Designing a minibinder against Pseudonocardia Immunity protein 35

The starting design is a 64-residue minibinder that lays its first strand alongside a strand of its target, Immunity protein 35 of a polymorphic toxin system from Pseudonocardia. All structures and binding effects here come from prediction, not measurement.

Target: MSRTEVRRDDGELIGFVEPAPDGGGWRALAVFGAELATAPDRDSAIAEVRAAGLGVLAERWWYRDGEEWLPAAILEAAPGRVVAVVGDAAQFVGVIGNPDVAIPLTLTGPDAAALRRRAV

Starting design: RRRIRIINLFGINVPVVVKEEEVSEEEIERVVRRVREEYPSPAAFRAAIARGEIDPDFVYYVRR

Here is the predicted structure of the unmutated complex.
């Protein structure tokens, strides 16, 4: 068992922590599996997940398309799954007065986990 | 199934926890309308967040 759930005091799942693959630390993960941060130990990774909370989902995310990073705006998230608008349209998600004509992508498993908080 | 939707409230994108498998957009709109009625303005809503009266990770359960 390598991945531990992180919950708020009210019991809501907000993310996960797991050992880094190389054994040199821990990963803090968002609810849909993408990396929030790395940390030197488990408690530090838990603190990173708690600091991010669920509000991190409303921030700008980045999707790797070949050699480019495209902006991504999350519409929905669940363990192993995220629905996001990707590309220039992402900047207009939730902006009052702009038409919502973008077709979102549904990303699962490794594809969902590949979203990043920062362009590299 | 539990999922998190990102909903725009007063120009602020907030996470909303949805605990029903099928929740219509009308049900979500009812939640949005209720929040708008509870707070007289976007400024009041932001102030409530700043005062800690509203969890910054907004958890609203959309249920029938």
């Amino acid at each position: 068992m390598s991945r531990t759930e992180v919950r708020r005091d009210d019991g809501e799942l907000i993310g996960f922590v797991e050992p880094a693959p190389d054994g040199g630390g821990w990963r803090a993960l968002a609810v849909f599996g993408a990396e929030l941060a790395t940390a030197p130990d488990r408690d530090s990774a838990i603190a990173e997940v708690r600091a991010a909370g669920l509000g991190v989902l409303a921030e700008r995310w980045w999707y790797r398309d070949g050699e480019e990073w495209l902006p991504a705006a999350i519409l929905e998230a669940a363990p192993g799954r995220v629905v996001a608008v990707v590309g220039d349209a992402a900047q207009f998600v939730g902006v009052i007065g702009n038409p919502d004509v973008a077709i979102p992508l549904t990303l699962t498993g490794p594809d969902a986990a590949a979203l990043r908080r920062r362009a590299v | 199934r539990r999922r998190i939707r990102i909903i725009n409230l007063f120009g602020i994108n907030v996470p909303v926890v949805v605990k029903e498998e099928e929740v219509s957009e009308e049900e979500i709109e009812r939640v949005v309308r209720r929040v708008r009625e509870e707070y007289p303005s976007p400024a009041a809503f932001r102030a409530a967040i700043a005062r800690g009266e509203i969890d910054p990770d907004f958890v609203y359960y959309v249920r029938r």

Binder Ile4 and Ile6 form backbone hydrogen bonds with target Ala77 and Leu75, and their side chains rest on a hydrophobic patch around target Leu57. On either side, basic binder residues pair with target Glu12 and Glu76. Each round mutates the working design, the best so far, which is replaced only when a variant improves on it.

Round 1. Problem: Binder Arg2 forms a salt bridge with target Glu12, touches target Leu13 and hydrogen-bonds to its backbone. How is binding affected by R2K? Solution: Hardly at all, by prediction. Lysine keeps both polar contacts, which probably makes it an even trade.

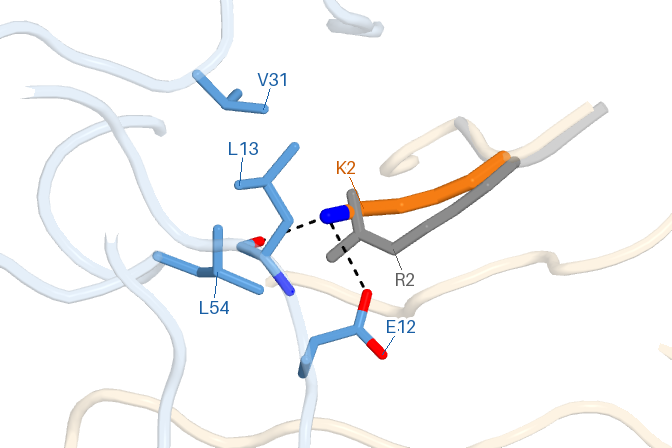
R2K is shown with the old side chain gray, the new one orange, and target residues, including Glu12 and Leu13, blue. Throughout, dashed lines are the polar contacts of just the one model drawn; the text counts only contacts that most of the models share.

Round 2. Problem: R2I removes the charge that pairs with target Glu12. Is it an improvement? Solution: No, predicted binding is on par, and Arg2 stays. Isoleucine lies against target Leu13 and Pro79, perhaps offsetting the lost polar contacts.

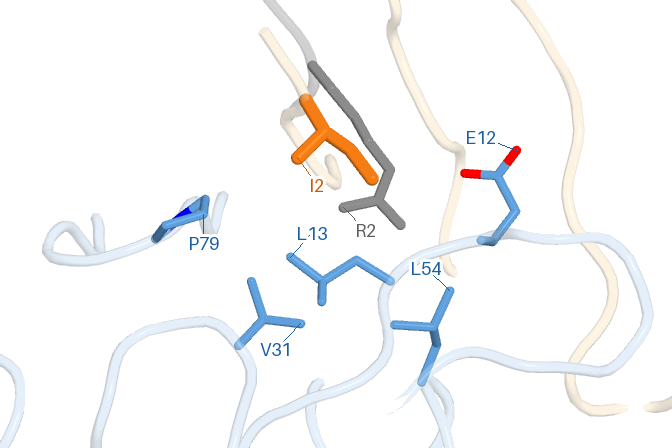
R2I is shown beside target Glu12, Leu13 and Pro79.

Round 3. Problem: Binder Ile4 nestles against target Val31, Leu54 and Leu57. What does I4A do to binding? Solution: It impairs predicted binding and is dropped. No reliable complex emerges, possibly because alanine lacks the branched beta carbon that favors a strand conformation.

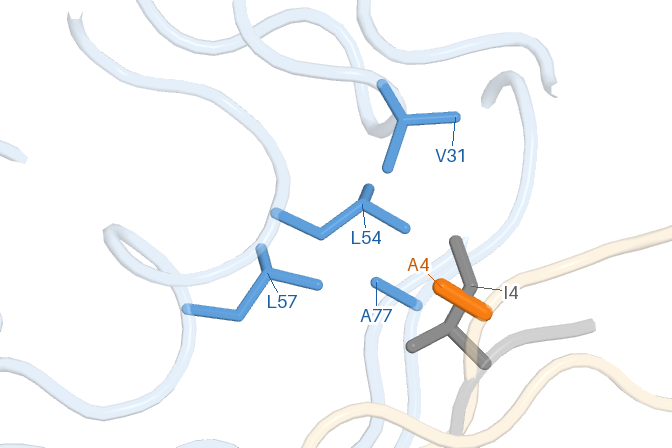
I4A is shown among target Val31, Leu54, Leu57 and Ala77.

Round 4. Problem: Binder Tyr61 touches and hydrogen-bonds to target Glu12. Does Y61L send binding up, down or flat? Solution: Flat, as computed, so Tyr61 stays. Leucine makes no lasting target contact, suggesting that this hydrogen bond is dispensable.

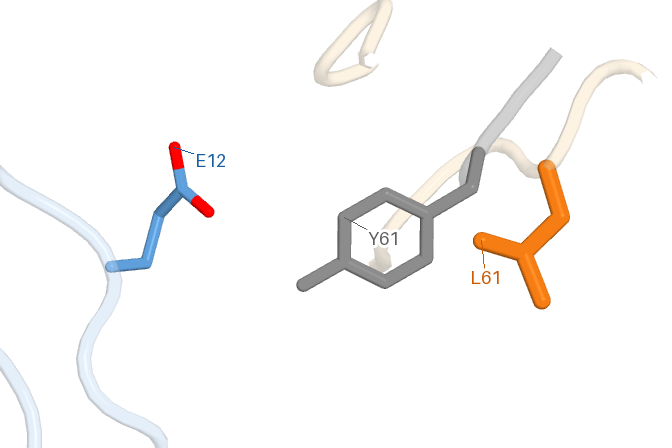
Y61L is shown with target Glu12.

Round 5. Problem: Binder Arg1 has no regular partner, Ile4 sits on the hydrophobic patch, and Val17 and Tyr61 touch target Glu12. Is R1H/I4M/V17F/Y61Q a stronger binder? Solution: No, it is predicted to be weaker and is set aside. Its placement is uncertain. Losing the branch at position 4 may contribute, but no mutation is isolated.

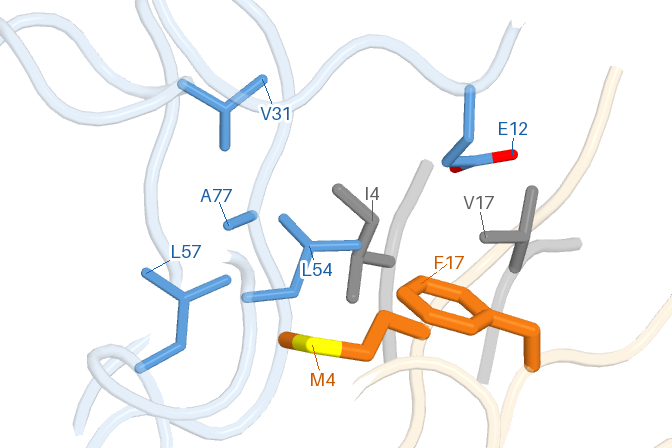
I4M and V17F are shown with target Glu12, Val31, Leu54 and Leu57.

Round 6. Problem: Binder Arg2 pairs with target Glu12, while binder Glu27, Arg36 and Phe58 have no consistent target contact. How does R2K/E27D/R36E/F58Y affect binding? Solution: Positively, by prediction, and all four mutations are carried forward. Lys2 keeps the salt bridge and Tyr58 meets target Arg8, although binder Arg5 loses its bridge to target Glu76. Since R2K alone is neutral, the gain probably involves the other mutations, perhaps through the new tyrosine contact.

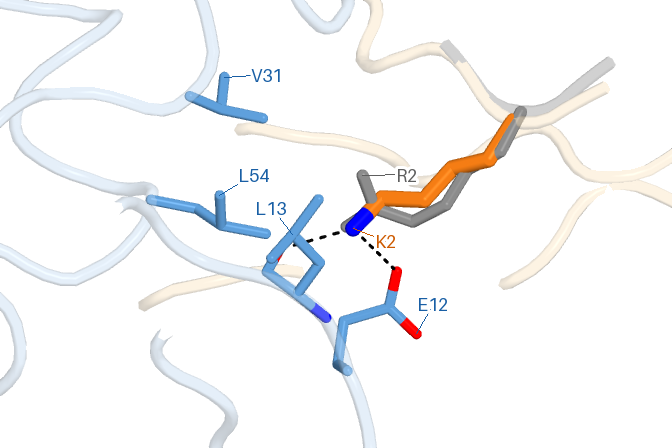
R2K is shown near target Glu12, Leu13, Val31 and Leu54.

Round 7. Problem: Binder Arg5 lies against target Glu76. Is R5Y an improvement on the working design? Solution: No, it is a predicted step backward, and Arg5 stays. The variant cannot be placed with confidence. A flexible, positive side chain plausibly suits this acidic neighbor better than an aromatic ring.

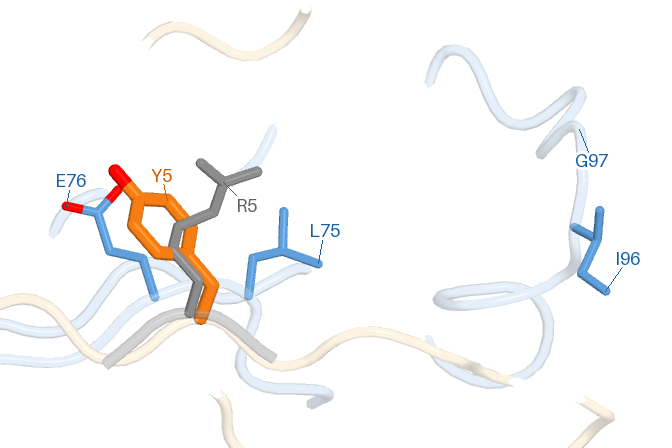
R5Y is shown with target Leu75, Glu76 and Ile96.

Round 8. Problem: Binder Arg3 and Lys19 form salt bridges with target Glu76 and Glu12, respectively; binder Val32 and Tyr60 have no regular target partners. What does R3A/K19E/V32I/Y60K do to binding? Solution: It enhances modelled binding and becomes the working design. Ala3 still touches target Glu76, and Lys60 takes over the bridge to target Glu12. Binder Arg5 regains its bridge, while binder Glu20 pairs with target Arg81 despite nearing target Glu76. The rearranged charges may help, but the credit belongs to the set.

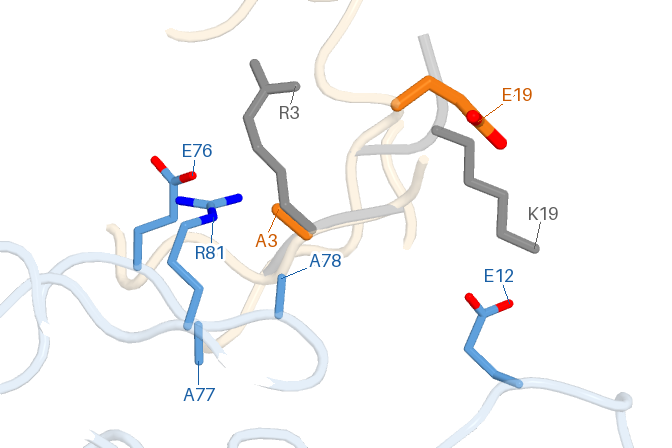
R3A and K19E are shown with target Glu12, Glu76 and Arg81.

Round 9. Problem: I4L swaps in an isomer where binder Ile4 meets target Val31, Leu54 and Leu57. Is binding up, down or flat? Solution: Far down, by prediction, so Ile4 stays. No dependable bound arrangement appears. Leucine is similarly hydrophobic but branches farther from the backbone, suggesting that shape matters here.

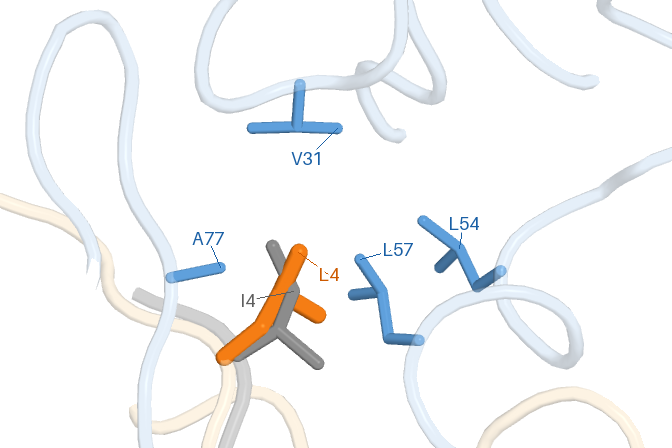
I4L is shown among target Val31, Leu54, Leu57 and Ala77.

Round 10. Problem: Binder Asn13 grazes target Ala58, Val93 and Gly94, and binder Pro15 rests on target Leu54 and Gly55. Binder Glu20 and Asp55 pair with target Arg81 and Arg8. Is N13L/P15A/E20S/D55A a stronger binder? Solution: No, it is computed to be much weaker and is discarded. Its docking is unresolved, though removing the proline and both acidic partners together could explain the loss.

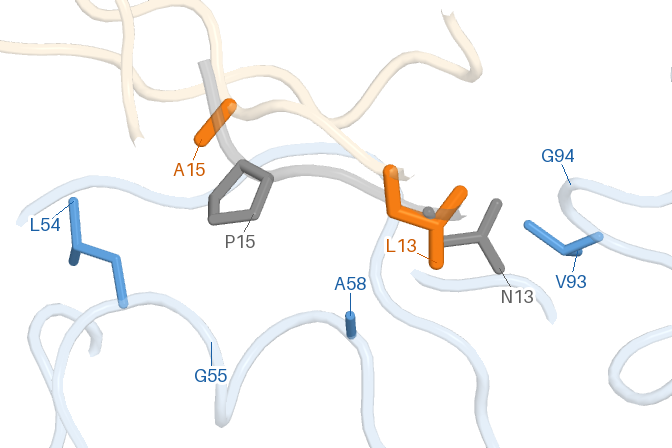
N13L and P15A are shown with target Leu54, Gly55, Ala58, Val93 and Gly94.

Round 11. Problem: The binder's own Val31, in its first helix, makes no sustained target contact. How is binding affected by V31F? Solution: Very positively, by prediction, and the mutation is kept. Phe31 makes no sustained contact either. Binder Tyr58 gains a hydrogen bond to target Glu12, while binder Arg5, Asp55 and Lys60 lose salt bridges. These contacts do not explain so large a gain; better packing within the binder is one possibility.

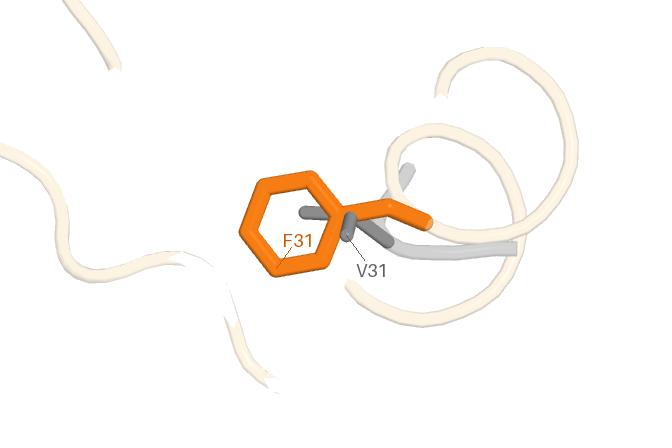
V31F is shown with no target residue near enough to draw.

Round 12. Problem: Binder Ala3 touches target Glu76, Ile4 occupies the patch, Glu20 pairs with target Arg81, and Tyr58 meets target Arg8, Glu12 and Leu54. Is A3T/I4L/E20D/Y58D an improvement? Solution: No, it is a large predicted step backward and is dropped. The modelled complex is unreliable. I4L is the leading suspect, given its effect alone, though the others may contribute.

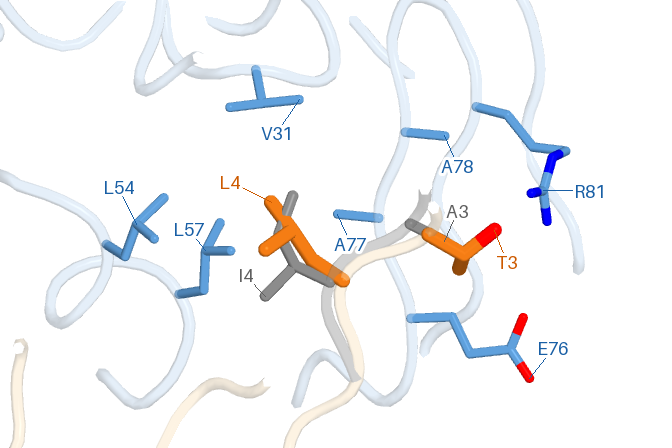
I4L and A3T are shown with target Leu54, Leu57, Glu76 and Ala77.

Round 13. Problem: Binder Arg5 touches target Glu76, Asn13 brushes the target around Gly94, Pro15 rests on target Leu54 and Gly55, and Glu20 pairs with target Arg81. What does R5K/N13I/P15E/E20H do to binding? Solution: It severely impairs predicted binding and is not kept. No clear binding position emerges. Placing a charge beside target Leu54 may be costly, but the four effects cannot be separated.

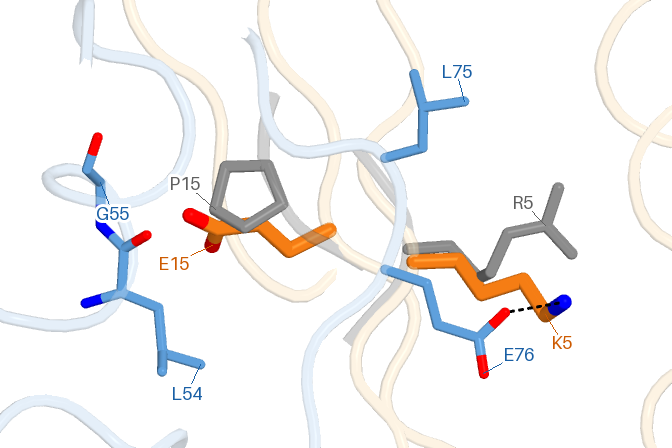
P15E and R5K are shown with target Leu54, Gly55, Leu75 and Glu76.

Round 14. Problem: Binder Ile4 still contacts target Val31, Leu54 and Leu57. Does I4T send binding up, down or flat? Solution: Up, as computed, and Thr4 joins the working design. Of those three it touches only Leu57, and it keeps the backbone bond to target Ala77. Binder Asp57 gains a backbone hydrogen bond to target Arg8, and binder Tyr58 shifts from target Glu12 to Asp9 and Asp10. Threonine shares isoleucine's beta branch, which alanine, methionine and leucine lack, so branching seems to matter more than hydrophobic bulk.

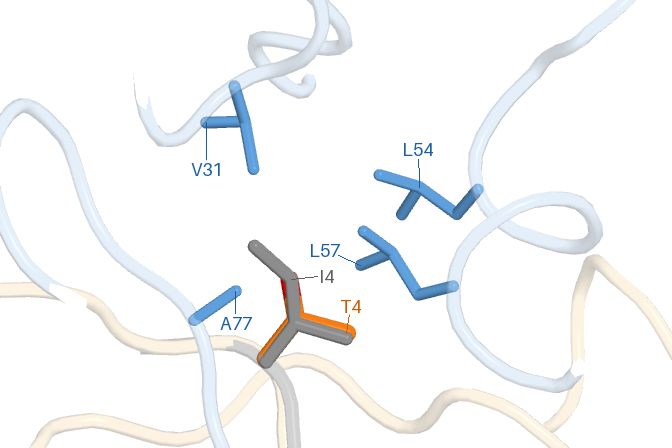
I4T is shown among target Val31, Leu54, Leu57 and Ala77.

Round 15. Problem: Binder Glu20 pairs with target Arg81 and lies near the like-charged target Glu76. Is the E20W variant a stronger binder? Solution: No, it is expected to be weaker, and Glu20 stays. Tryptophan finds no stable partner and binder Asn8 loses its hydrogen bond to target Gly94, although binder Arg5 regains its bridge. The attraction to Arg81 apparently outweighs the nearby repulsion.

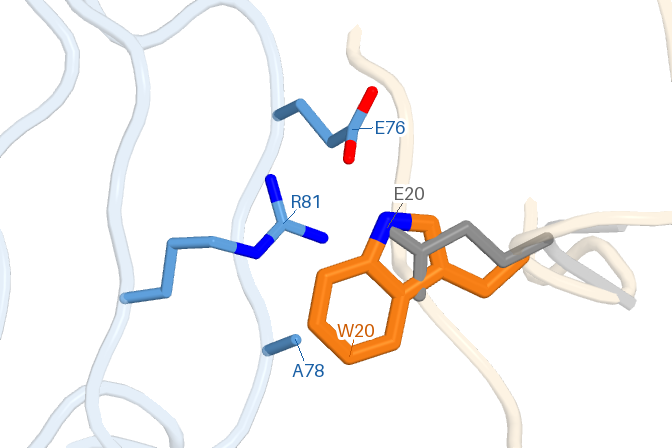
E20W is shown with target Glu76, Ala78 and Arg81.

Round 16. Problem: Binder Arg1 lies near target Arg81, Lys2 pairs with target Glu12, Thr4 touches target Leu57, and Tyr58 meets target Arg8, Asp9 and Asp10. How does R1A/K2R/T4V/Y58M affect binding? Solution: Very little, by prediction, so the working design stands. Arg2 keeps the bridge, Val4 reaches target Leu54 and Leu57, and Met58 touches only target Arg8. Valine fits the proposed preference for beta branching, though opposing effects could be cancelling.

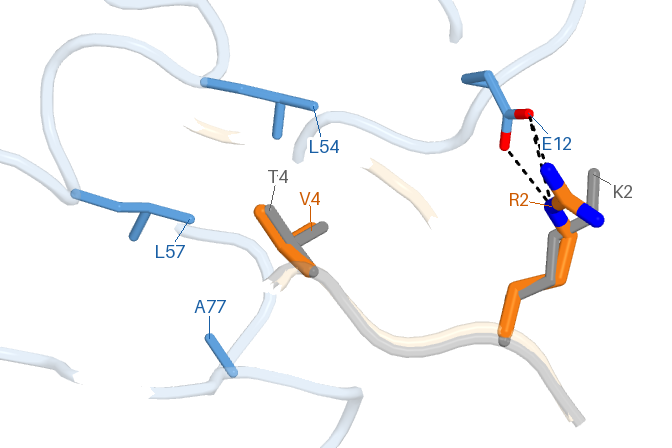
T4V and K2R are shown with target Glu12, Leu54, Leu57 and Ala77.

Round 17. Problem: Binder Lys2 pairs with target Glu12, and binder Ile6 sits among target Leu57, Ala58, Ile74 and Leu75. Binder Asn8 and Asp57 hydrogen-bond to target Gly94 and Arg8. Is K2E/I6F/N8E/D57N an improvement? Solution: No, predicted binding falls sharply, and the set is dropped. Without a trustworthy complex, repulsion from target Glu12 and crowding by Phe6 remain guesses.

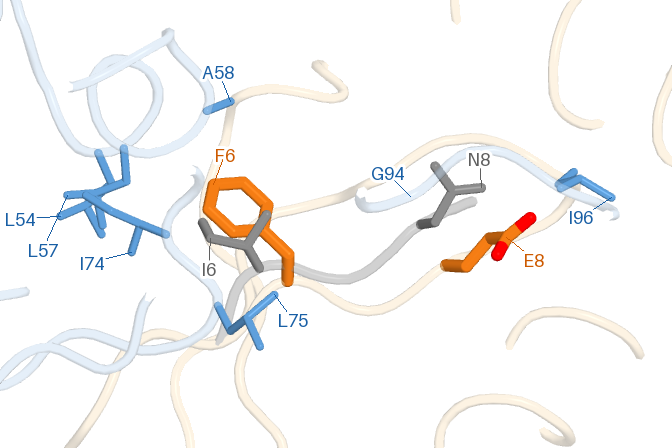
I6F and N8E are shown with target Leu57, Ala58, Ile74, Leu75 and Gly94.

The best design overall comes from round 14 and is predicted to bind far better than the start, with a confidently modelled interface. It carries R2K/R3A/I4T/K19E/E27D/V31F/V32I/R36E/F58Y/Y60K.

Final design: RKATRIINLFGINVPVVVEEEEVSEEDIERFIRRVEEEYPSPAAFRAAIARGEIDPDYVKYVRR

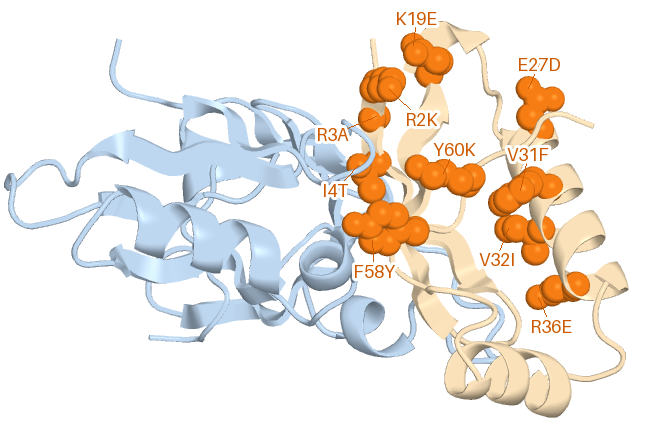
The final complex is shown with the target pale blue, the binder pale orange, and side chains that differ from the start as orange spheres.

The predictions favor a binder whose positions 4 and 6 pair, backbone to backbone, with target Ala77 and Leu75. Position 4 appears to need beta branching: threonine beats isoleucine, and valine is tolerated alongside other mutations. Binder Ile6 and Pro15 cover the hydrophobic patch and Asn8 bonds to target Gly94, though none is tested alone.

Around this core, the predictions favor arginine at binder position 5 beside target Glu76, glutamate at 20 facing target Arg81, and phenylalanine at 31, away from the interface. Binder Tyr58 and Lys60 engage the target's charged loop, though their separate value is uncertain, and position 2 accepts arginine, lysine or isoleucine. The clearest things to avoid are alanine and especially leucine at 4, tyrosine at 5 and tryptophan at 20. Replacing Ile6 or Pro15 also calls for caution, since every set that does so is predicted to bind far more weakly.